# Designing a minibinder against a Planctomycetia zinc-finger protein

The target was a transcription factor zinc-finger domain-containing protein from Planctomycetia, or possibly a single domain of it. Its site was a largely helical surface on which several arginines accompanied aromatic and aliphatic side chains.

Target sequence: METARCPSCRSESVLTVDVLTGEGDGSLILRPRHCRAMGSGVGIRSPFSTCVSCGFVWTAIDPAALRDFIQRSGEEIARQQLDEFDRGPFRDLPDTDLAREIGAAIADVDARYRERPSAAIRRYRELRGVTWDQAHHDTRNWRRLTREEKLELFGWSPKKKTVADDFDSPFP

Starting minibinder, 78 residues: DRIIRIKMSPNITAIITIDDEEGIATVFVFVNGKLVFRKRFPKSYDLLLYLNDNGDLVVVLFDENGDEVFRKVIKKDQ

Folding the sequences together gives this model.
């Protein structure tokens, strides 16, 4: 196993450390701002890493658990932030352009998937601006995803629709 | 037949050979010059090669229907 590098200063002087409470092993609870305190948040347990050179402390959480917590317990602004992150390059478009552009992006990926899944995954990665691992994961069952599931991948959440949206329903 | 050489990273090289007459492709993966992985598959299959966030090589095959039928992670470490 290679020595980890500090993500802040790139030093190789990295130690594994534990988070402790007065009772021993500690756990931290993360709650994104603008989320209700239902069930406290997303738990994080040891181990953590720390850089001896610059003092940076880090660990990783399960991103699925974080996303699930935001969907269940987030106020509208927190859920909107998550959707904006998922939109990537599309996040700055007006809502009227957004529906059209996301629809076109999904159609492009659909067409490429009919030819070759590898081309579709590559195109999805370009369109979303995500890593290869994320692109591969998101597209694993692309052919079986519903339109709503594909829209959610691009940050368009049908659950945010209201009665007013009935007049301007997204294209099929 | 055709040979495709791809340098995925400084120490990972993939070589794909395609035998058009037999309809068979083979992927070879070398790590630091050593052959560590080899797989034969129908040339009709779709092959995806990418480096994950750890720098390891991910090898994925999709069949003619577009279904993933093989996945392997090849560690960058010797």
């Amino acid at each position: 196993m290679e020595t980890a590098r500090c993500p802040s200063c790139r030093s190789e002087s990295v130690l594994t450390v534990d988070v402790l409470t007065g009772e021993g092993d500690g756990s931290l609870i993360l709650r994104p701002r603008h989320c209700r305190a239902m069930g406290s948040g997303v738990g994080i347990r040891s181990p953590f890493s720390t850089c001896v050179s610059c003092g940076f402390v880090w660990t990783a959480i399960d991103p699925a658990a974080l996303r699930d917590f935001i969907q269940r317990s987030g106020e509208e602004i927190a859920r909107q932030q998550l959707d904006e992150f998922d939109r990537g390059p599309f996040r700055d478009l007006p809502d009227t352009d957004l529906a059209r552009e996301i629809g076109a992006a999904i159609a492009d990926v659909d067409a490429r998937y009919r030819e070759r899944p590898s081309a579709a995954i590559r195109r999805y990665r370009e369109l979303r601006g995500v890593t290869w691992d994320q692109a591969h994961h998101d597209t694993r069952n692309w052919r079986r995803l519903t339109r709503e599931e594909k829209l959610e991948l691009f940050g368009w959440s049908p659950k945010k629709k209201t009665v007013a949206d009935d007049f301007d329903s997204p294209f099929p | 037949d055709r040979i495709i050489r791809i340098k995925m990273s400084p120490n990972i090289t993939a070589i794909i050979t395609i035998d058009d007459e037999e309809g068979i492709a083979t992927v070879f993966v070398f790590v630091n010059g050593k052959l560590v992985f080899r797989k034969r598959f129908p040339k009709s299959y779709d092959l995806l090669l990418y480096l994950n966030d750890n720098g390891d090589l991910v090898v994925v095959l999709f069949d003619e229907n577009g279904d993933e039928v093989f996945r392997k992670v090849i560690k960058k470490d010797q």

The binder initially met this surface with strands and loops. Its Asp46, Leu48 and Phe62 covered the target's stretch from Arg116 to Ile121, its Tyr50 lay against Trp132, Asp133 and His136, and a loop carrying Asn65, Asp67 and Glu68 reached the target's His136, Arg143 and Arg144.

Each step made substitutions in the working design, the best one so far, and was compared with it. All structures and outcomes came from computation, and none was measured in the laboratory.

## The binder's tail and the strand facing the site

In step 1, K76I lowered computed binding. Position 76 lay in the binder's C-terminal tail, where neither lysine nor isoleucine kept any regular contact with the target, so the contacts did not explain the drop. The starting sequence remained the working design.

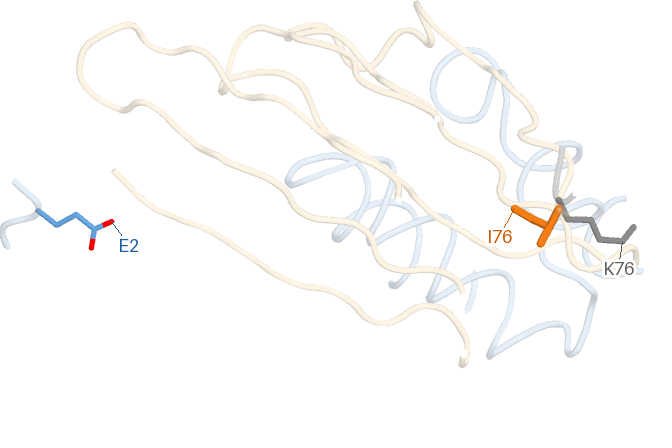
K76I is shown with the target's Glu2, with the old side chain in gray, the new one in orange and the target residue in blue. Throughout, dashed lines are the polar contacts of just the one model drawn; the text goes by what most predictions agree on, which may be fewer bonds.

Step 2 combined Y50E, R71K, K76N and D77H, and scored far below the working design. The binder's Tyr50 had rested against the target's Trp132, Asp133 and His136, hydrogen bonding to the aspartate and histidine, and its Arg71 had also leaned on His136. Tail positions 76 and 77 had made no lasting contact. The variant could not be placed reliably on the target. Trading an aromatic ring for a negative charge beside Asp133 was a plausible cause, though it was not tested alone.

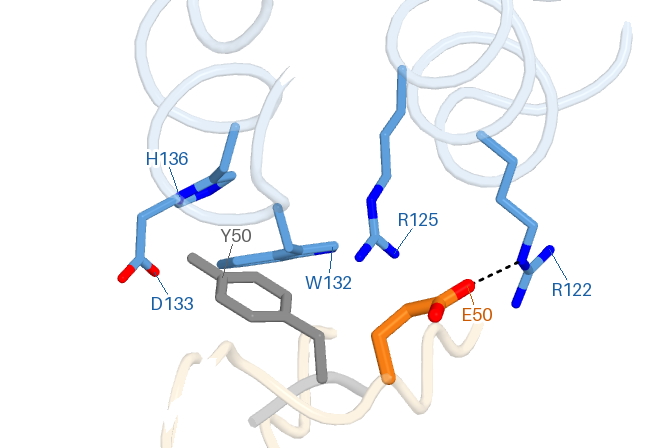
Y50E is shown with the target's Arg122, Arg125, Trp132, Asp133 and His136.

With Y50H, F62E, E68Q and D77T, step 3 was much less likely to bind, by the model, and had no dependable bound structure. Besides altering Tyr50, it replaced the binder's Phe62, which had covered the target's Pro117 and Ile121, and Glu68, a hydrogen-bond partner of His136. Burying a carboxylate against nonpolar side chains is generally costly, so F62E may have contributed.

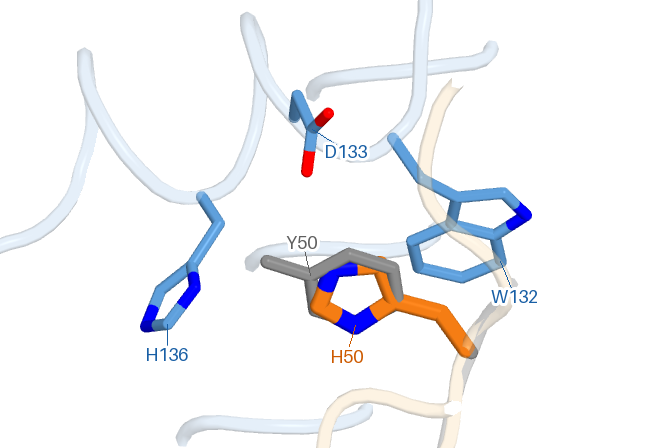
Y50H, overlaid on the earlier design's pose, appears with the target's Trp132, Asp133 and His136.

Step 4 made D46S, L48F, L51Y and N65W, and computed binding fell sharply. The binder's Asp46 had hydrogen bonded to the backbone and side chain of the target's Ser118, while Leu48 had nestled among Ser118, Ile121 and Trp132. Binder Leu51 had only grazed Trp132, and Asn65 had made a backbone hydrogen bond with the target's Arg143. No convincing complex emerged, perhaps because serine could not stand in for aspartate or because the new rings crowded the fit.

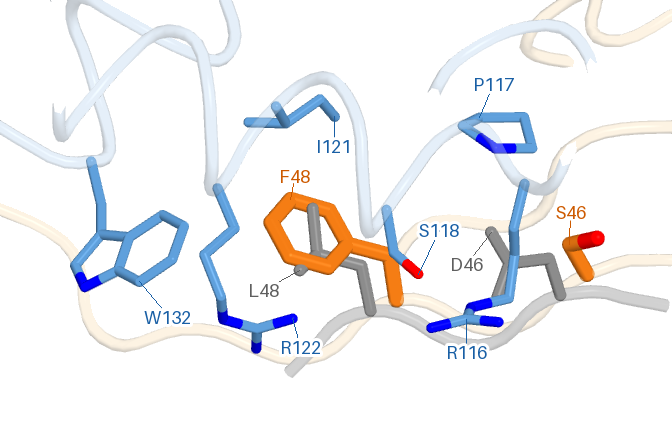
L48F and D46S are drawn with target residues including Pro117, Ser118, Ile121 and Trp132.

In step 5, D46K alone made the modelled interaction much weaker. The binder's Asp46 had sat against the target's Arg116, Pro117 and Ser118 at the start of a helix, where exposed backbone amides typically welcome a carboxylate. With lysine, the binder found no reliable position. Lysine's side chain cannot accept hydrogen bonds and would bring positive charge toward Arg116, which probably accounted for the loss.

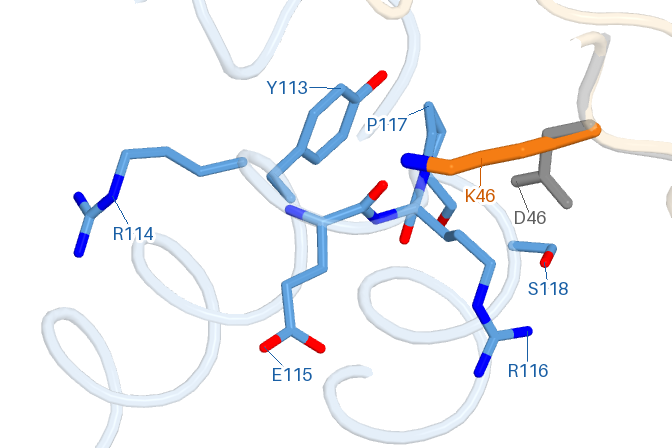
D46K, placed on the earlier design's pose, is shown with the target's Tyr113 through Ser118.

Step 6, with D46F, L48K, D67V and R71W, scored far below the working design. It removed the binder carboxylates that had engaged the target's Ser118 (Asp46) and formed salt bridges with Arg143 and Arg144 (Asp67). It also put a charge in Leu48's mostly nonpolar niche and a bulky ring where Arg71 had met the target's His136. Any of these could have hurt, and the complex was too uncertain to reveal new contacts.

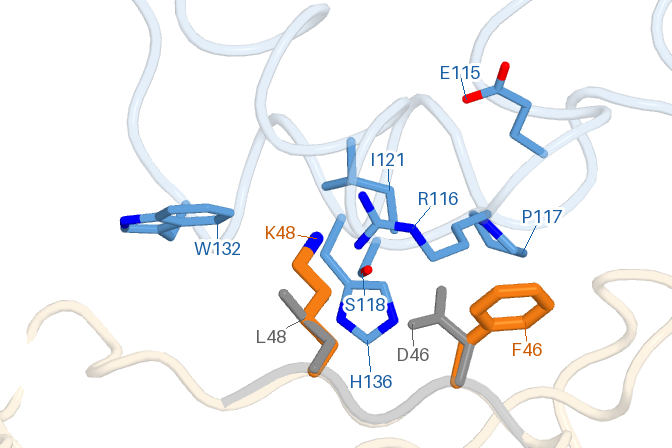
D46F and L48K, overlaid on the earlier design's pose, appear with target residues including Arg116, Ser118, Ile121 and Trp132.

## Around the target's Trp132, Asp133 and His136

Step 7 made Y50F, and computed binding went down. Phenylalanine preserved the ring's packing against the target's Trp132, Asp133 and His136 but lost the hydrogen bonds to Asp133 and His136. Because the two amino acids differ only by a hydroxyl, this suggested that the binder's tyrosine offered useful polar bonding as well as shape.

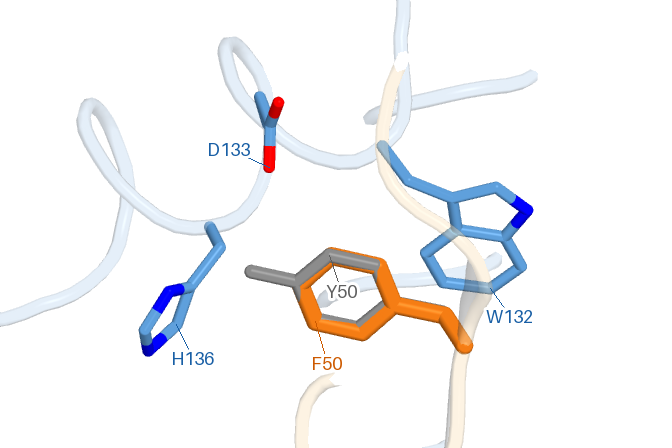
Y50F is shown with the target's Trp132, Asp133 and His136.

Y50W, L51M, D53R and E68D together weakened the modelled interaction in step 8. The binder's Trp50 kept the packing and the hydrogen bond to the target's Asp133, but not the bond to His136. Met51 lost a faint contact with Trp132, and Arg53 removed a like-charge pairing with Asp133 while scarcely reaching it. Binder Asp68 still hydrogen bonded to His136, though Arg71 no longer lay against it. The losses around the histidine may have outweighed any relief of repulsion.

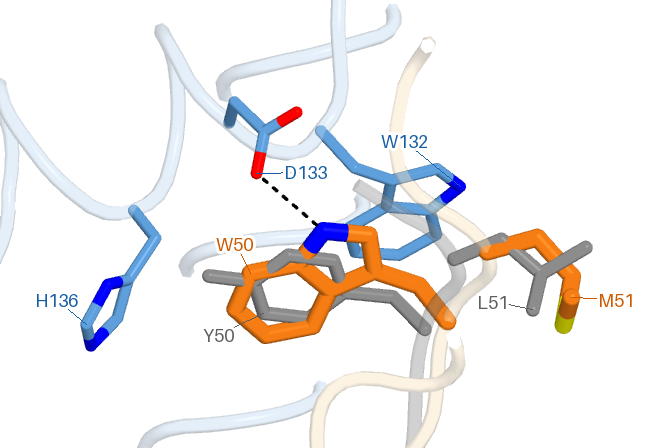
Y50W and L51M are drawn with the target's Trp132, Asp133 and His136.

Step 9 introduced L48Y, Y50F, D53Q and N65E, leaving the binder much less likely to bind, by the model. No trustworthy arrangement was found. Y50F alone had been less damaging, so the other substitutions presumably added to the harm. One possibility was that tyrosine was too large for Leu48's place between the target's Ile121 and Trp132.

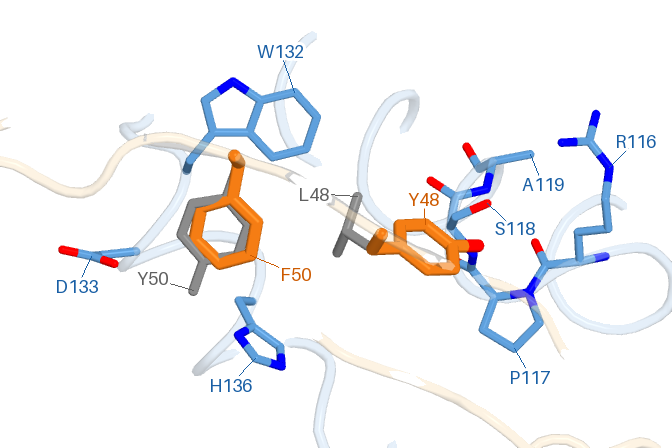
L48Y and Y50F, placed on the earlier design's pose, appear with target residues including Ser118, Trp132, Asp133 and His136.

## The binder's loop at 65 to 68 and the neighboring strands

In step 10, D46Y, N65E, G66Y and E68R sent computed binding far down. The binder's Gly66 had only brushed the target's Tyr113, Pro117 and Arg143, whereas Asp46 and Glu68 had hydrogen bonded to Ser118 and His136, respectively. Losing those acidic side chains was a likely cause, but without a credible complex little could be concluded about positions 65 and 66.

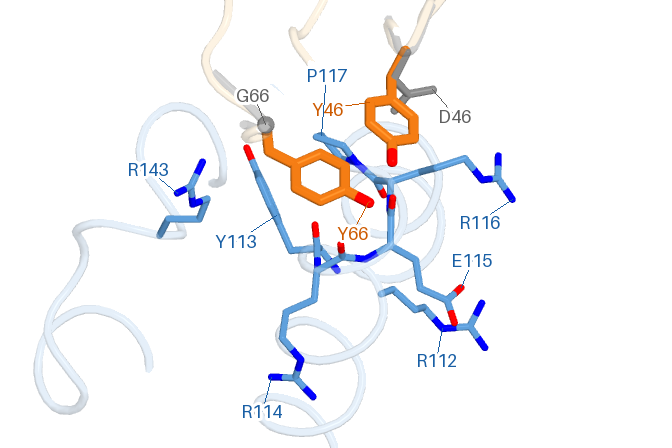
D46Y and G66Y, overlaid on the earlier design's pose, are shown with the target's Arg112 through Pro117 and Arg143.

Step 11, E68S, scored below the working design. Serine was apparently too short to keep glutamate's hydrogen bond to the target's His136, and it made no consistent contact of its own. The binder's Arg71 also lost its packing against that histidine, so the effect spread beyond the substituted residue.

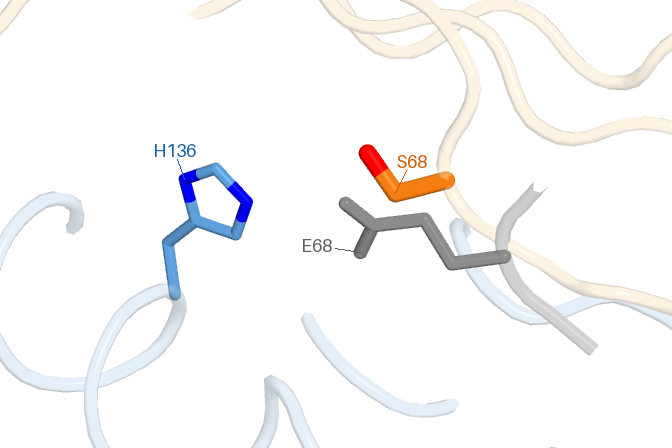
E68S is shown with the target's His136.

At the same position, E68K in step 12 made the modelled interaction far weaker. Where glutamate had bonded to the target's His136, lysine left the whole binder without a well-defined placement. Reversing the charge thus cost more than removing it, plausibly because a cation was repelled by nearby target arginines such as Arg140.

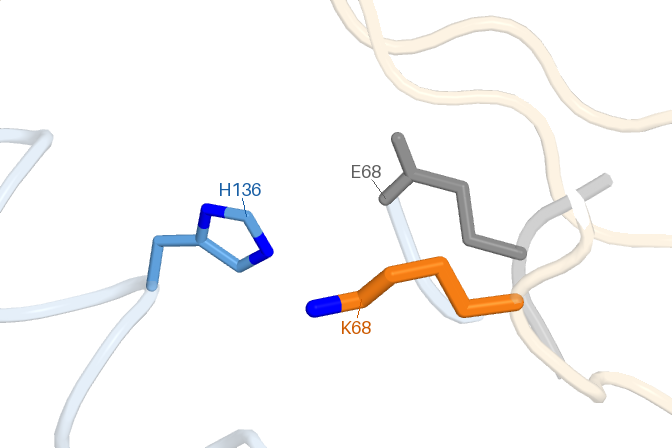
E68K is drawn with the target's His136.

Step 13 combined D46V, F62I, K76R and D77E, and computed binding dropped steeply. Valine could not supply Asp46's side-chain hydrogen bonds to the target's Ser118, and isoleucine might have covered Pro117 and Ile121 less well than Phe62. The tail positions had been away from the interface. The new binding mode was unresolved, so these remained inferences, and the working design was still the starting sequence.

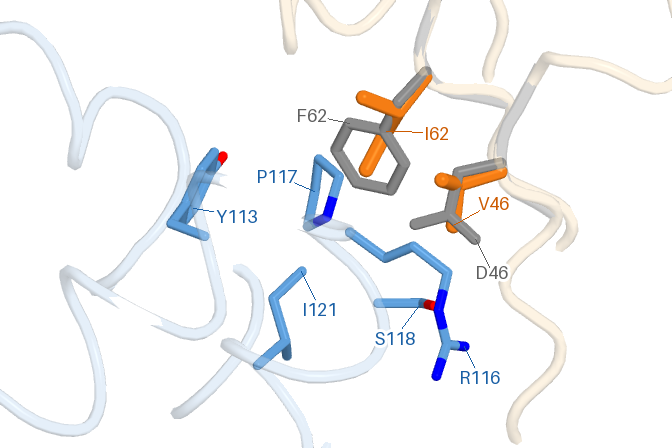
D46V and F62I, placed on the earlier design's pose, appear with the target's Tyr113, Arg116, Pro117, Ser118 and Ile121.

## The rim near the target's Asp133, Arg114 and Arg140

In step 14, N52S raised computed binding. Both asparagine and serine at this binder strand position made only glancing contact with the target's Asp133, and the binder's Tyr50 actually lost its hydrogen bond to that residue. The contacts did not account for the gain, but they suggested that Tyr50's bond to Asp133 was dispensable. Ser52 entered the working design.

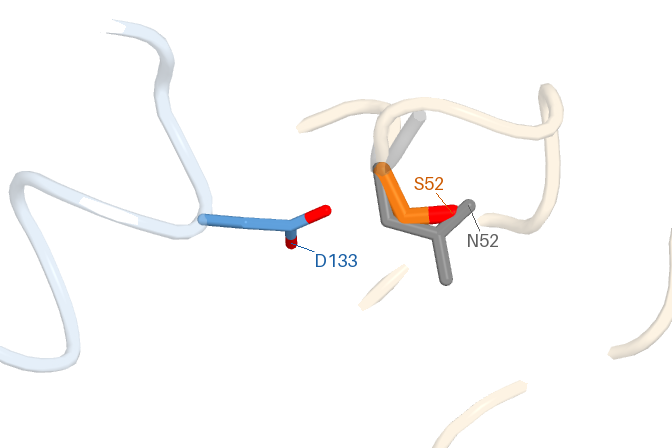
N52S is shown with the target's Asp133.

Step 15 added G66L, and the modelled interaction got stronger. Glycine had hardly reached the target, whereas leucine settled against Arg114 and Pro117 and made a backbone hydrogen bond with Arg143. It probably helped by covering the proline ring and the hydrocarbon part of Arg114's side chain. Leu66 was carried forward, although the binder's Arg71 now sat close to the target's similarly charged Arg140, as it had at the start.

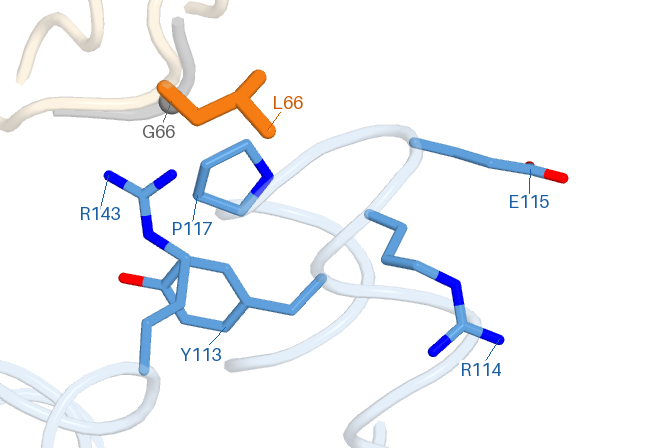
G66L, with the old binder overlaid on the new pose, is shown with the target's Tyr113, Arg114, Glu115, Pro117 and Arg143.

Step 16 made N11K, N32K, R40E and R71V, and scored above the working design. Binder positions 11, 32 and 40 had no persistent target contact before or after. Val71 only skimmed the target's His136 and Arg140, giving up packing but ending the arginine-to-arginine encounter, and the binder's Glu68 gained a salt bridge with Arg140. Better charge matching was a reasonable explanation, though R71V was never tested alone. All four substitutions were kept.

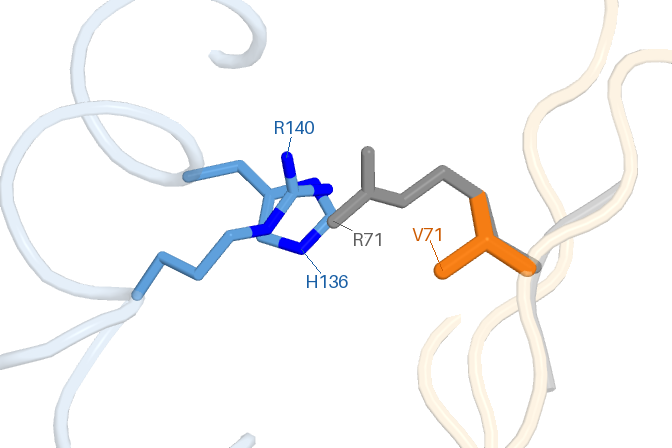
R71V is drawn with the target's His136 and Arg140.

## The whole interface

The best design carried N11K, N32K, R40E, N52S, G66L and R71V. It scored far above the start, and its interface was predicted with confidence.

Final sequence: DRIIRIKMSPKITAIITIDDEEGIATVFVFVKGKLVFRKEFPKSYDLLLYLSDNGDLVVVLFDENLDEVFVKVIKKDQ

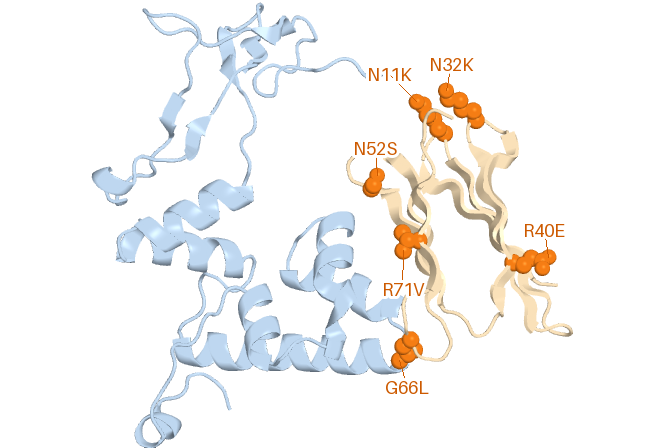
The final complex is shown with the target in pale blue, the binder in pale orange and the side chains that differ from the start as orange spheres.

The predictions favored an aspartate at binder position 46, hydrogen bonded to the target's Ser118 and, in the final complex, salt bridged to Arg116. Beside it they favored nonpolar Leu48 and Phe62 over the target's Pro117, Ile121 and Trp132, although these were only ever replaced in combinations. The target's His136 was best served by a hydrogen-bonding tyrosine at binder position 50, packing from Val60, and a glutamate at 68 that could also pair with Arg140. In that same binder loop, leucine at 66 extended the packing, while Asp67 paired with the target's Arg143. Serine was preferred to asparagine at 52, for unclear reasons.

The predictions disfavored positive charge at binder positions 46 and 68, a short neutral serine at 68, and loss of the Tyr50 hydroxyl. More tentatively, they argued against bulky or charged residues at 48, an acid at 62, and an arginine at 71 facing the target's Arg140.